The starting design is a 93-residue, three-helix minibinder that lies against a helix-turn-helix transcriptional regulator from Acidimicrobiales, mainly through its own second helix.

Target: MRNCLYIAMEGSPHHLDDQFKALASPVRRRLLRLVRDEERSVNQLAQSLGASQPATSQHLAVLRDAGLVSVRSHGRSRLYRADHVQLEAARRFFDDYWSSALDRLAEAAQSAAARRRTAS

Starting binder: EEFSSKPFKALENLKKLIKKGKFTKEELRIAIEFLDVMISVHSFLFLFDIERKDDKKARKKLLKEMKSYQKMMKSLLKILIEQYEELEEEEKQ

Backbone model:
Amino acid sequence: MRNCLYIAMEGSPHHLDDQFKALASPVRRRLLRLVRDEERSVNQLAQSLGASQPATSQHLAVLRDAGLVSVRSHGRSRLYRADHVQLEAARRFFDDYWSSALDRLAEAAQSAAARRRTAS
Amino acid sequence: EEFSSKPFKALENLKKLIKKGKFTKEELRIAIEFLDVMISVHSFLFLFDIERKDDKKARKKLLKEMKSYQKMMKSLLKILIEQYEELEEEEKQ
């Protein structure tokens, strides 16, 4: 599981590896959707997730360290928001680096399935 | 050199496994799980960007592009799952 994702990200720029690992979590993708158009505190996000504040803060730290969220202080609270520049860059990573690899993989998979059916 | 970068290494490994034409169940399970995560991350990134676009033409272009890649990846996933199921049936005999 994690080994396949790690192998896929091996040797890429370090921030791209961190970004893919961060996005592989459904919980962190849900957090990003919650702060897409609005700033939210850890308390608000934990409540939306139905999770503890420590667990939510841990997920937010992974997202922040990957550059996918930013944080600012507002009084005693910290407000999180999605980093749209970095999220668009991550999408372009799929467009620029993965698209032709996925095309080749699709062709190889079709050829392998055909060979298996005729060889069996 | 950008095309030979290591972000494609897991896909190349999967491609080599597929070209062998003979996979273990464990190899297929790993490939299926990796591809499932890739499909999920890919759709998330496109939908996240699509929902922010004001330009109707830009949204339509991104959605079409996303659907094209999703169709390709899901076709691959179907083939891998079918091969996994074949090995499961062979083990029951």

All structures here are predictions, and every effect on binding is computed from them rather than measured.

Along binder helix 2, Phe34, Val37, Met38, Val41 and Leu45 cover a hydrophobic surface that includes target Leu5, Leu23, Phe94 and Trp98. Binder Phe44 and Phe48 rest among target leucines and arginines, while Asp49 and Glu51 form salt bridges with target Arg91 and Arg36. Helix 1 reaches target Leu102 and Leu105. Below, residues belong to the binder unless marked as the target's, and each candidate is built on the baseline, the best design so far.

## Candidate 1

F48L with M72V is predicted to be neutral. Leu48 still meets target Arg36 and Leu87 but gives up the ring's reach to target Leu32, Ala82 and His84. Val72 loses a glancing contact with target Leu102. New packing by Met38 and Tyr69 may compensate.

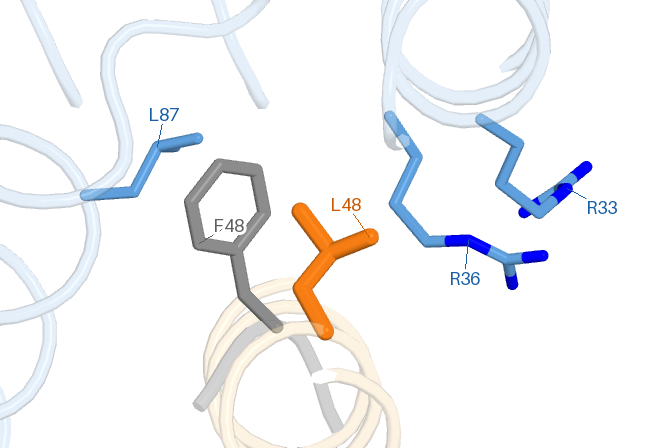
F48L beside target Arg33, Arg36 and Leu87, with the old side chain gray, the new one orange and target residues blue. Here and below, any dashes link polar atoms that lie close in one sampled model; only those that persist from model to model count as bonds in the text.

## Candidate 2

With K19Q and F44K, predicted binding is sharply reduced, and the binder can no longer be placed reliably. Lys19 has no lasting contact in the baseline, whereas Phe44 sits among target Leu23, Arg29, Leu32 and Arg33. F44K is the likelier cause, since it trades a hydrophobic ring for a positive charge beside arginines.

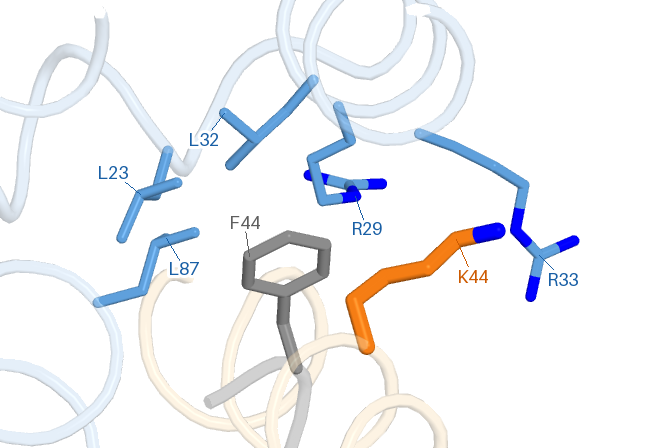
F44K among target Leu23, Arg29, Leu32 and Arg33.

## Candidate 3

E2L and M72V leave predicted binding essentially unchanged. Leu2 grazes target Phe93, and Val72 now rests on target Leu102. The binder shifts, bringing Leu11 onto target Leu105 while helix 2 loses contact with target Cys4 and Ala8, so gains and losses may cancel.

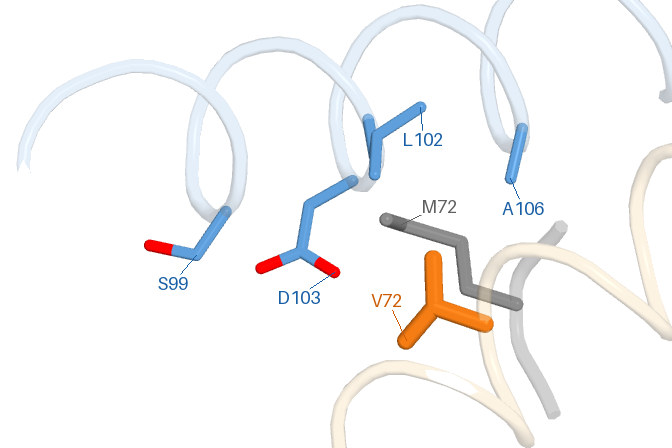
M72V near target Ser99, Leu102, Asp103 and Ala106.

## Candidate 4

The pair K6V and M72Y is computed to make little difference. Val6 lies against target Ser99 and hydrogen-bonds to it through the backbone, while Tyr72 finds no stable partner. The binder shifts again, showing that added contacts need not mean better predicted binding.

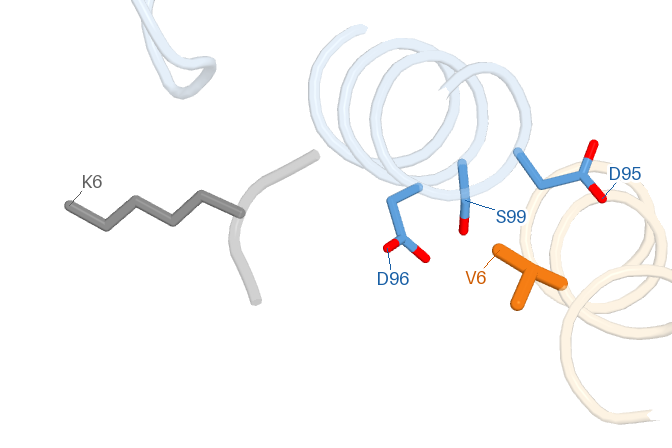
K6V with target Asp95, Asp96 and Ser99.

## Candidate 5

E65D plus E90K is predicted to be neutral. The shorter Asp65 withdraws a negative charge from the vicinity of target Asp95, and position 90 stays out of the interface. Any relief of repulsion seems small, or is offset as Phe34 loses target Ala8.

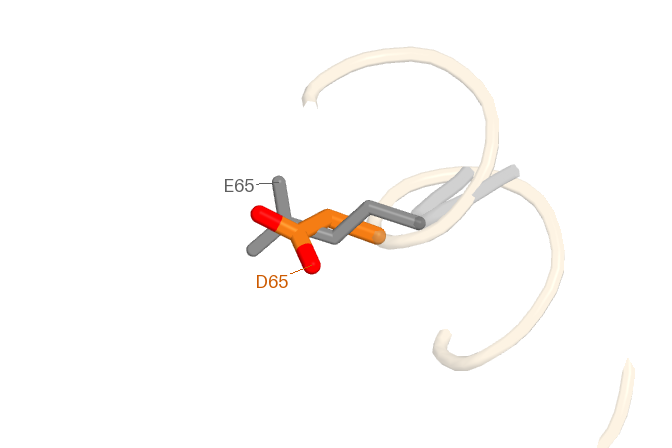
E65D, with no target residue close enough to draw.

## Candidate 6

Predicted binding holds about level with E33V and M73F. Position 33 releases target Met1, while Phe73 reaches target Trp98, which methionine does not engage. His42 gains a hydrogen bond to target Asp95, but Val41 loses target Phe94, in what looks like an even exchange.

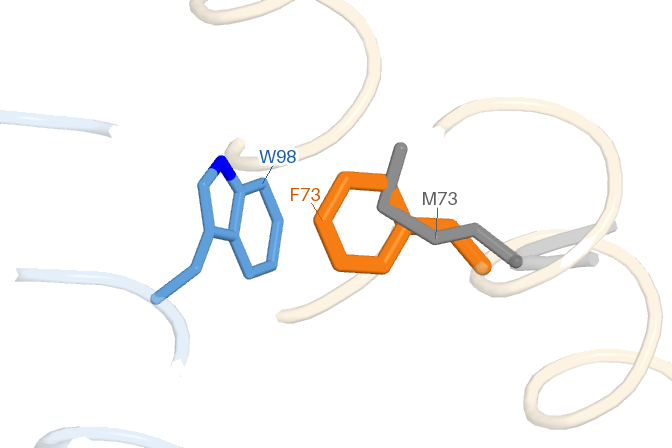
M73F next to target Trp98.

## Candidate 7

Together, E33A and R52A are computed to be neutral. Ala33 leaves target Met1. Arg52 lies against target Arg36 and hydrogen-bonds to target His84, whereas alanine only brushes the histidine. Neither long side chain appears essential in this baseline.

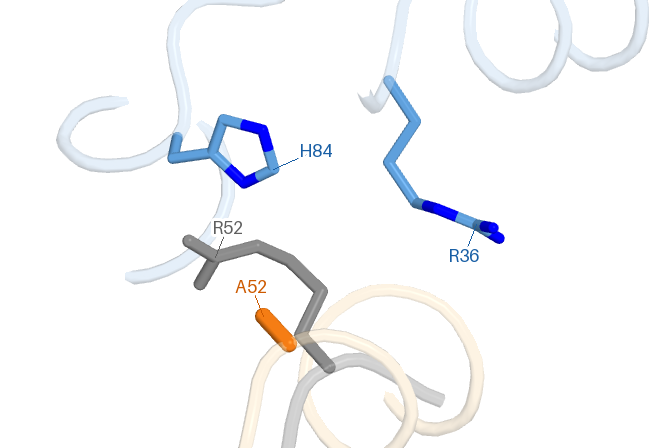
R52A beside target Arg36 and His84.

## Candidate 8

E2K and F3W produce no clear change in predicted binding. Neither of these N-terminal loop positions engages the target consistently, before or after. Even a large aromatic side chain seems to offer little without a surface to cover.

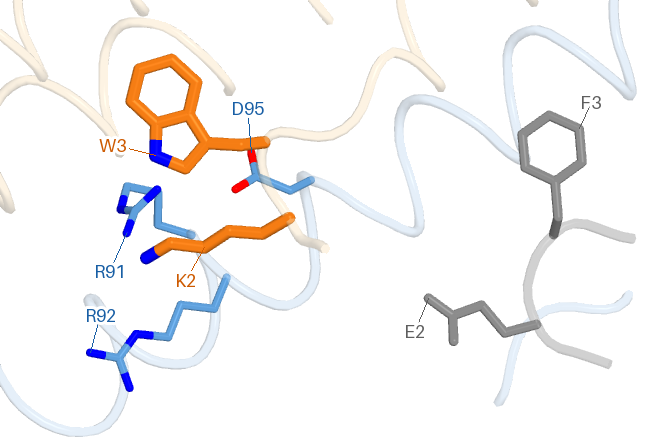
F3W and E2K with target Arg91, Arg92 and Asp95.

## Candidate 9

F44M with R52L is predicted to be strongly deleterious, leaving no dependable binding arrangement. Position 52 has already tolerated alanine, so suspicion falls on the loss of Phe44. Flexible methionine may fill the site by target Leu23 and Leu32 less well than a flat ring, although Leu52 could also contribute.

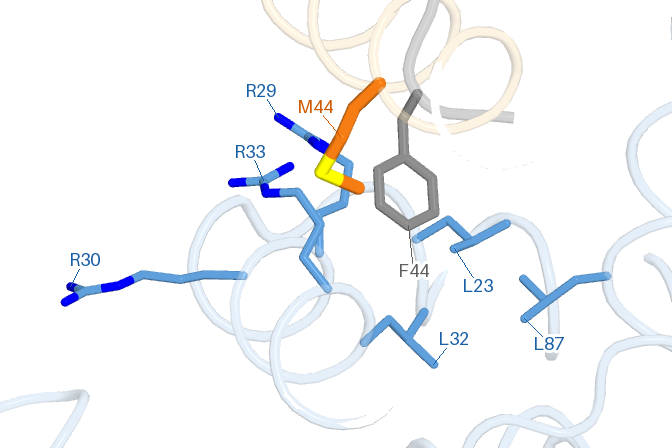
F44M among target Leu23, Arg29, Leu32 and Arg33.

## Candidate 10

The combination of G21A and A31L is computed to be favorable. Gly21 only skims target Arg116, whereas Ala21 sets its methyl group on target Ala109. Leu31 reaches target Cys4 and Leu105 from a previously unengaged position, and nearby Leu14, Lys22 and Phe23 also gain contacts. Broader nonpolar packing probably explains the gain, though neither mutation is tested alone. Both enter the baseline.

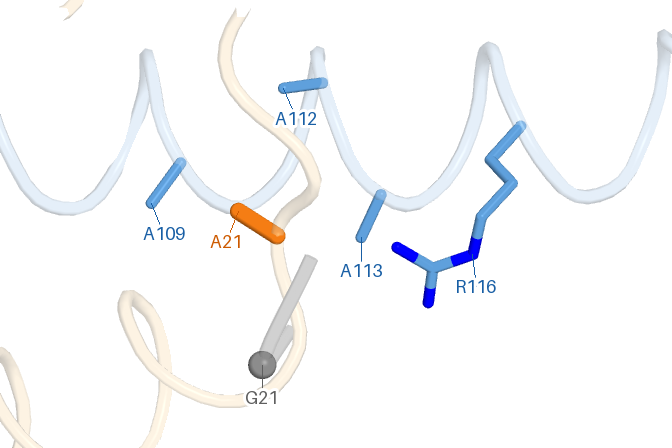
G21A near target Ala109, Ala112, Ala113 and Arg116.

## Candidate 11

L14D and L31T leave predicted binding about the same. Asp14 keeps target Ala106, loses target Leu102 and Leu105, and approaches the like charge of target Asp103. Thr31 retains only target Leu105. New hydrogen bonds from Ser4 and Ser5 to target Asp95 may balance these apparent costs. The baseline keeps both leucines.

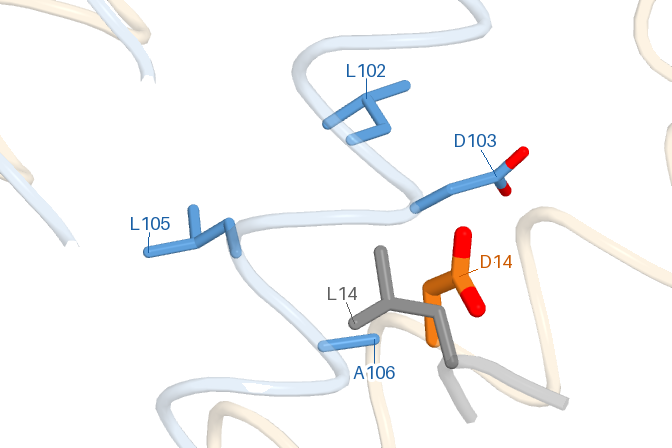
L14D with target Leu102, Asp103, Leu105 and Ala106.

## Candidate 12

V41A plus L62N is computed to be strongly unfavorable. Ala41 keeps target Leu23 and exchanges target Phe20 for Phe94, while Asn62 loses a faint contact with target Arg91. A lone methyl group plausibly underfills the hydrophobic center of the interface, but asparagine, a poor helix former, may also unsettle helix 3.

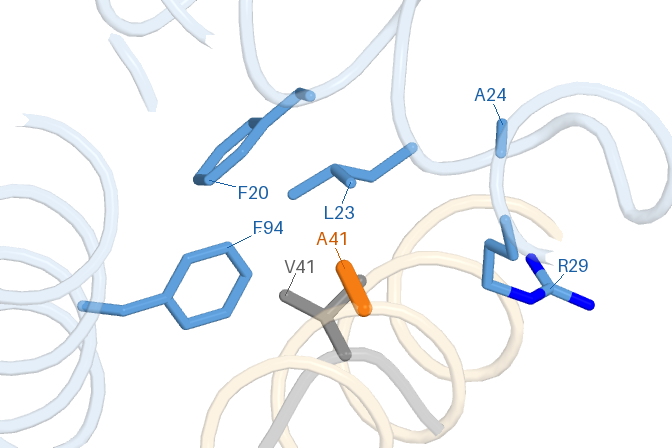
V41A among target Phe20, Leu23, Ala24 and Phe94.

## Candidate 13

With M38G and V41I, predicted binding is greatly improved. Where valine meets target Phe20 and Leu23, the larger Ile41 meets target Leu23, Ala24 and Phe94. Gly38 surrenders most of methionine's packing against target Phe20, Phe94 and Trp98, and Ser4 and Ser5 gain hydrogen bonds to target Asp95.

Removing bulk at 38 while adding it one turn away may let helix 2 seat better, but the separate effects are unknown. Both mutations join the baseline.

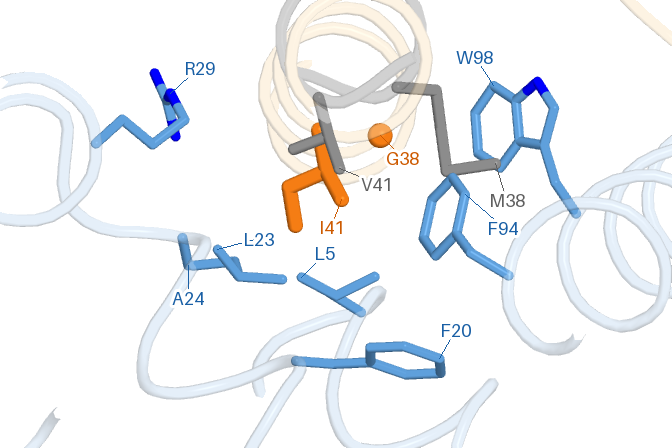
V41I and M38G with target Phe20, Leu23, Ala24, Phe94 and Trp98.

## Candidate 14

R52D and Y84F are predicted to be highly deleterious together. In this baseline Arg52 forms a salt bridge with target Asp37. Asp52 still hydrogen-bonds to target His84 but turns that bridge into a meeting of negative charges, and the serine bonds to target Asp95 also vanish. Since position 84 lies outside the interface, repulsion is a reasonable explanation, consistent with the earlier tolerance of uncharged Ala52.

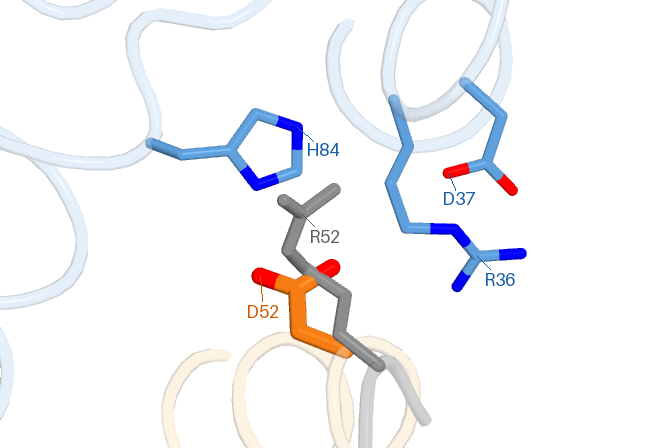
R52D beside target Arg36, Asp37 and His84.

## Candidate 15

Combining A10K with F48L reduces predicted binding. Lys10 adds hydrogen bonds to target Ser99 and a salt bridge to target Asp103. However, Leu48 again loses target Leu32, Ala82 and His84, and the serines release target Asp95. Because F48L is tolerated in candidate 1, either its cost depends on context or Lys10 disturbs the N-terminal loop.

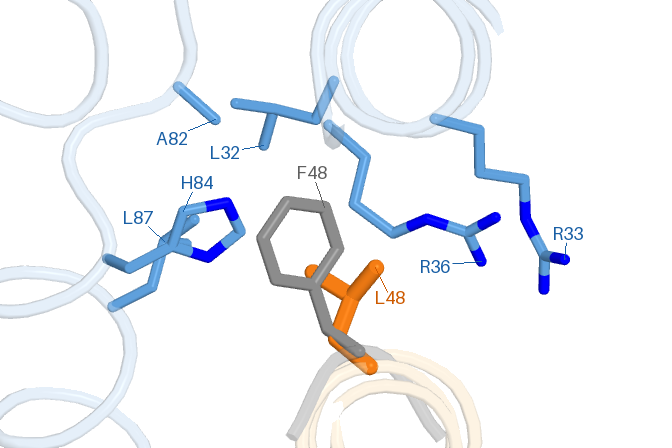
F48L among target Leu32, Arg36, Ala82, His84 and Leu87.

## Candidate 16

L14I with K22Y is computed to be neutral. Ile14 holds target Leu102 and Leu105 but loses target Ala106. Tyr22 replaces lysine's light contacts with packing on target Arg116 and backbone hydrogen bonds to target Ala112 and Arg115. These changes may offset each other, and neither mutation is kept.

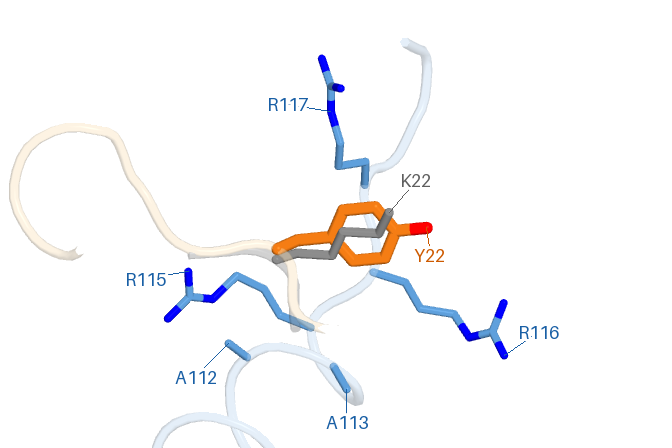
K22Y near target Ala112, Arg115 and Arg116.

## Candidate 17

The pair L17A and F23Y is computed to be unfavorable. Ala17 trades target Gln110 for Ala109. Phe23 covers target Ala108, Ala109 and Ala112, but Tyr23 contacts target Met1 instead, and the serine bonds to target Asp95 are lost. The hydroxyl may suit the alanine patch poorly, though shortening Leu17 could matter too.

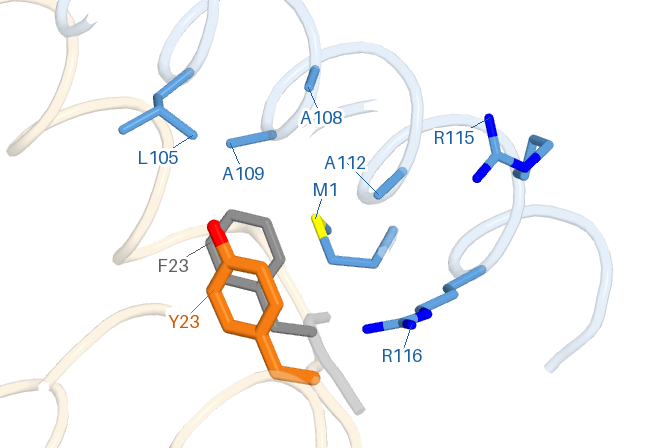
F23Y with target Met1, Ala108, Ala109 and Ala112.

## The resulting design

The best design is candidate 13, which carries G21A, A31L, M38G and V41I. Its interface is modelled with confidence, and its predicted binding is much better than the starting design's.

Final binder: EEFSSKPFKALENLKKLIKKAKFTKEELRILIEFLDVGISIHSFLFLFDIERKDDKKARKKLLKEMKSYQKMMKSLLKILIEQYEELEEEEKQ

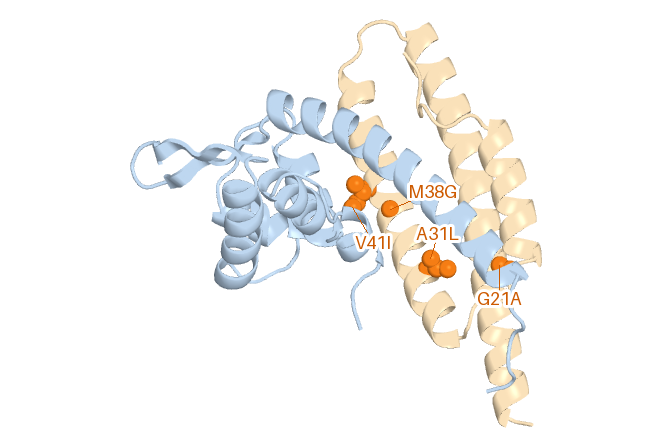
The whole final complex, with the target pale blue, the binder pale orange and side chains that differ from the start as orange spheres.

Against this target, the predictions favor a hydrophobic helix 2 with carefully distributed bulk, although paired mutations make each preference an inference. Ile41 and Leu45 cover target Leu23 and Phe94, with tiny Gly38 nearby. An aromatic ring appears important at 44 and, less certainly, at 48. Nonpolar Ala21, Phe23 and Leu31, together with Leu17, extend the interface along the target helix from Leu105 to Ala112.

At the edges, the predictions favor complementary charges, with Asp49, Glu51 and Arg52 facing target Arg91, Arg36 and Asp37. Hydrogen bonds from Ser4 and Ser5 to target Asp95 accompany the best design but do not guarantee a gain. The changes to avoid, on this computed evidence, are lysine or methionine at 44, alanine at 41, a negative charge at 52, and shortening Leu17 while adding a hydroxyl at 23.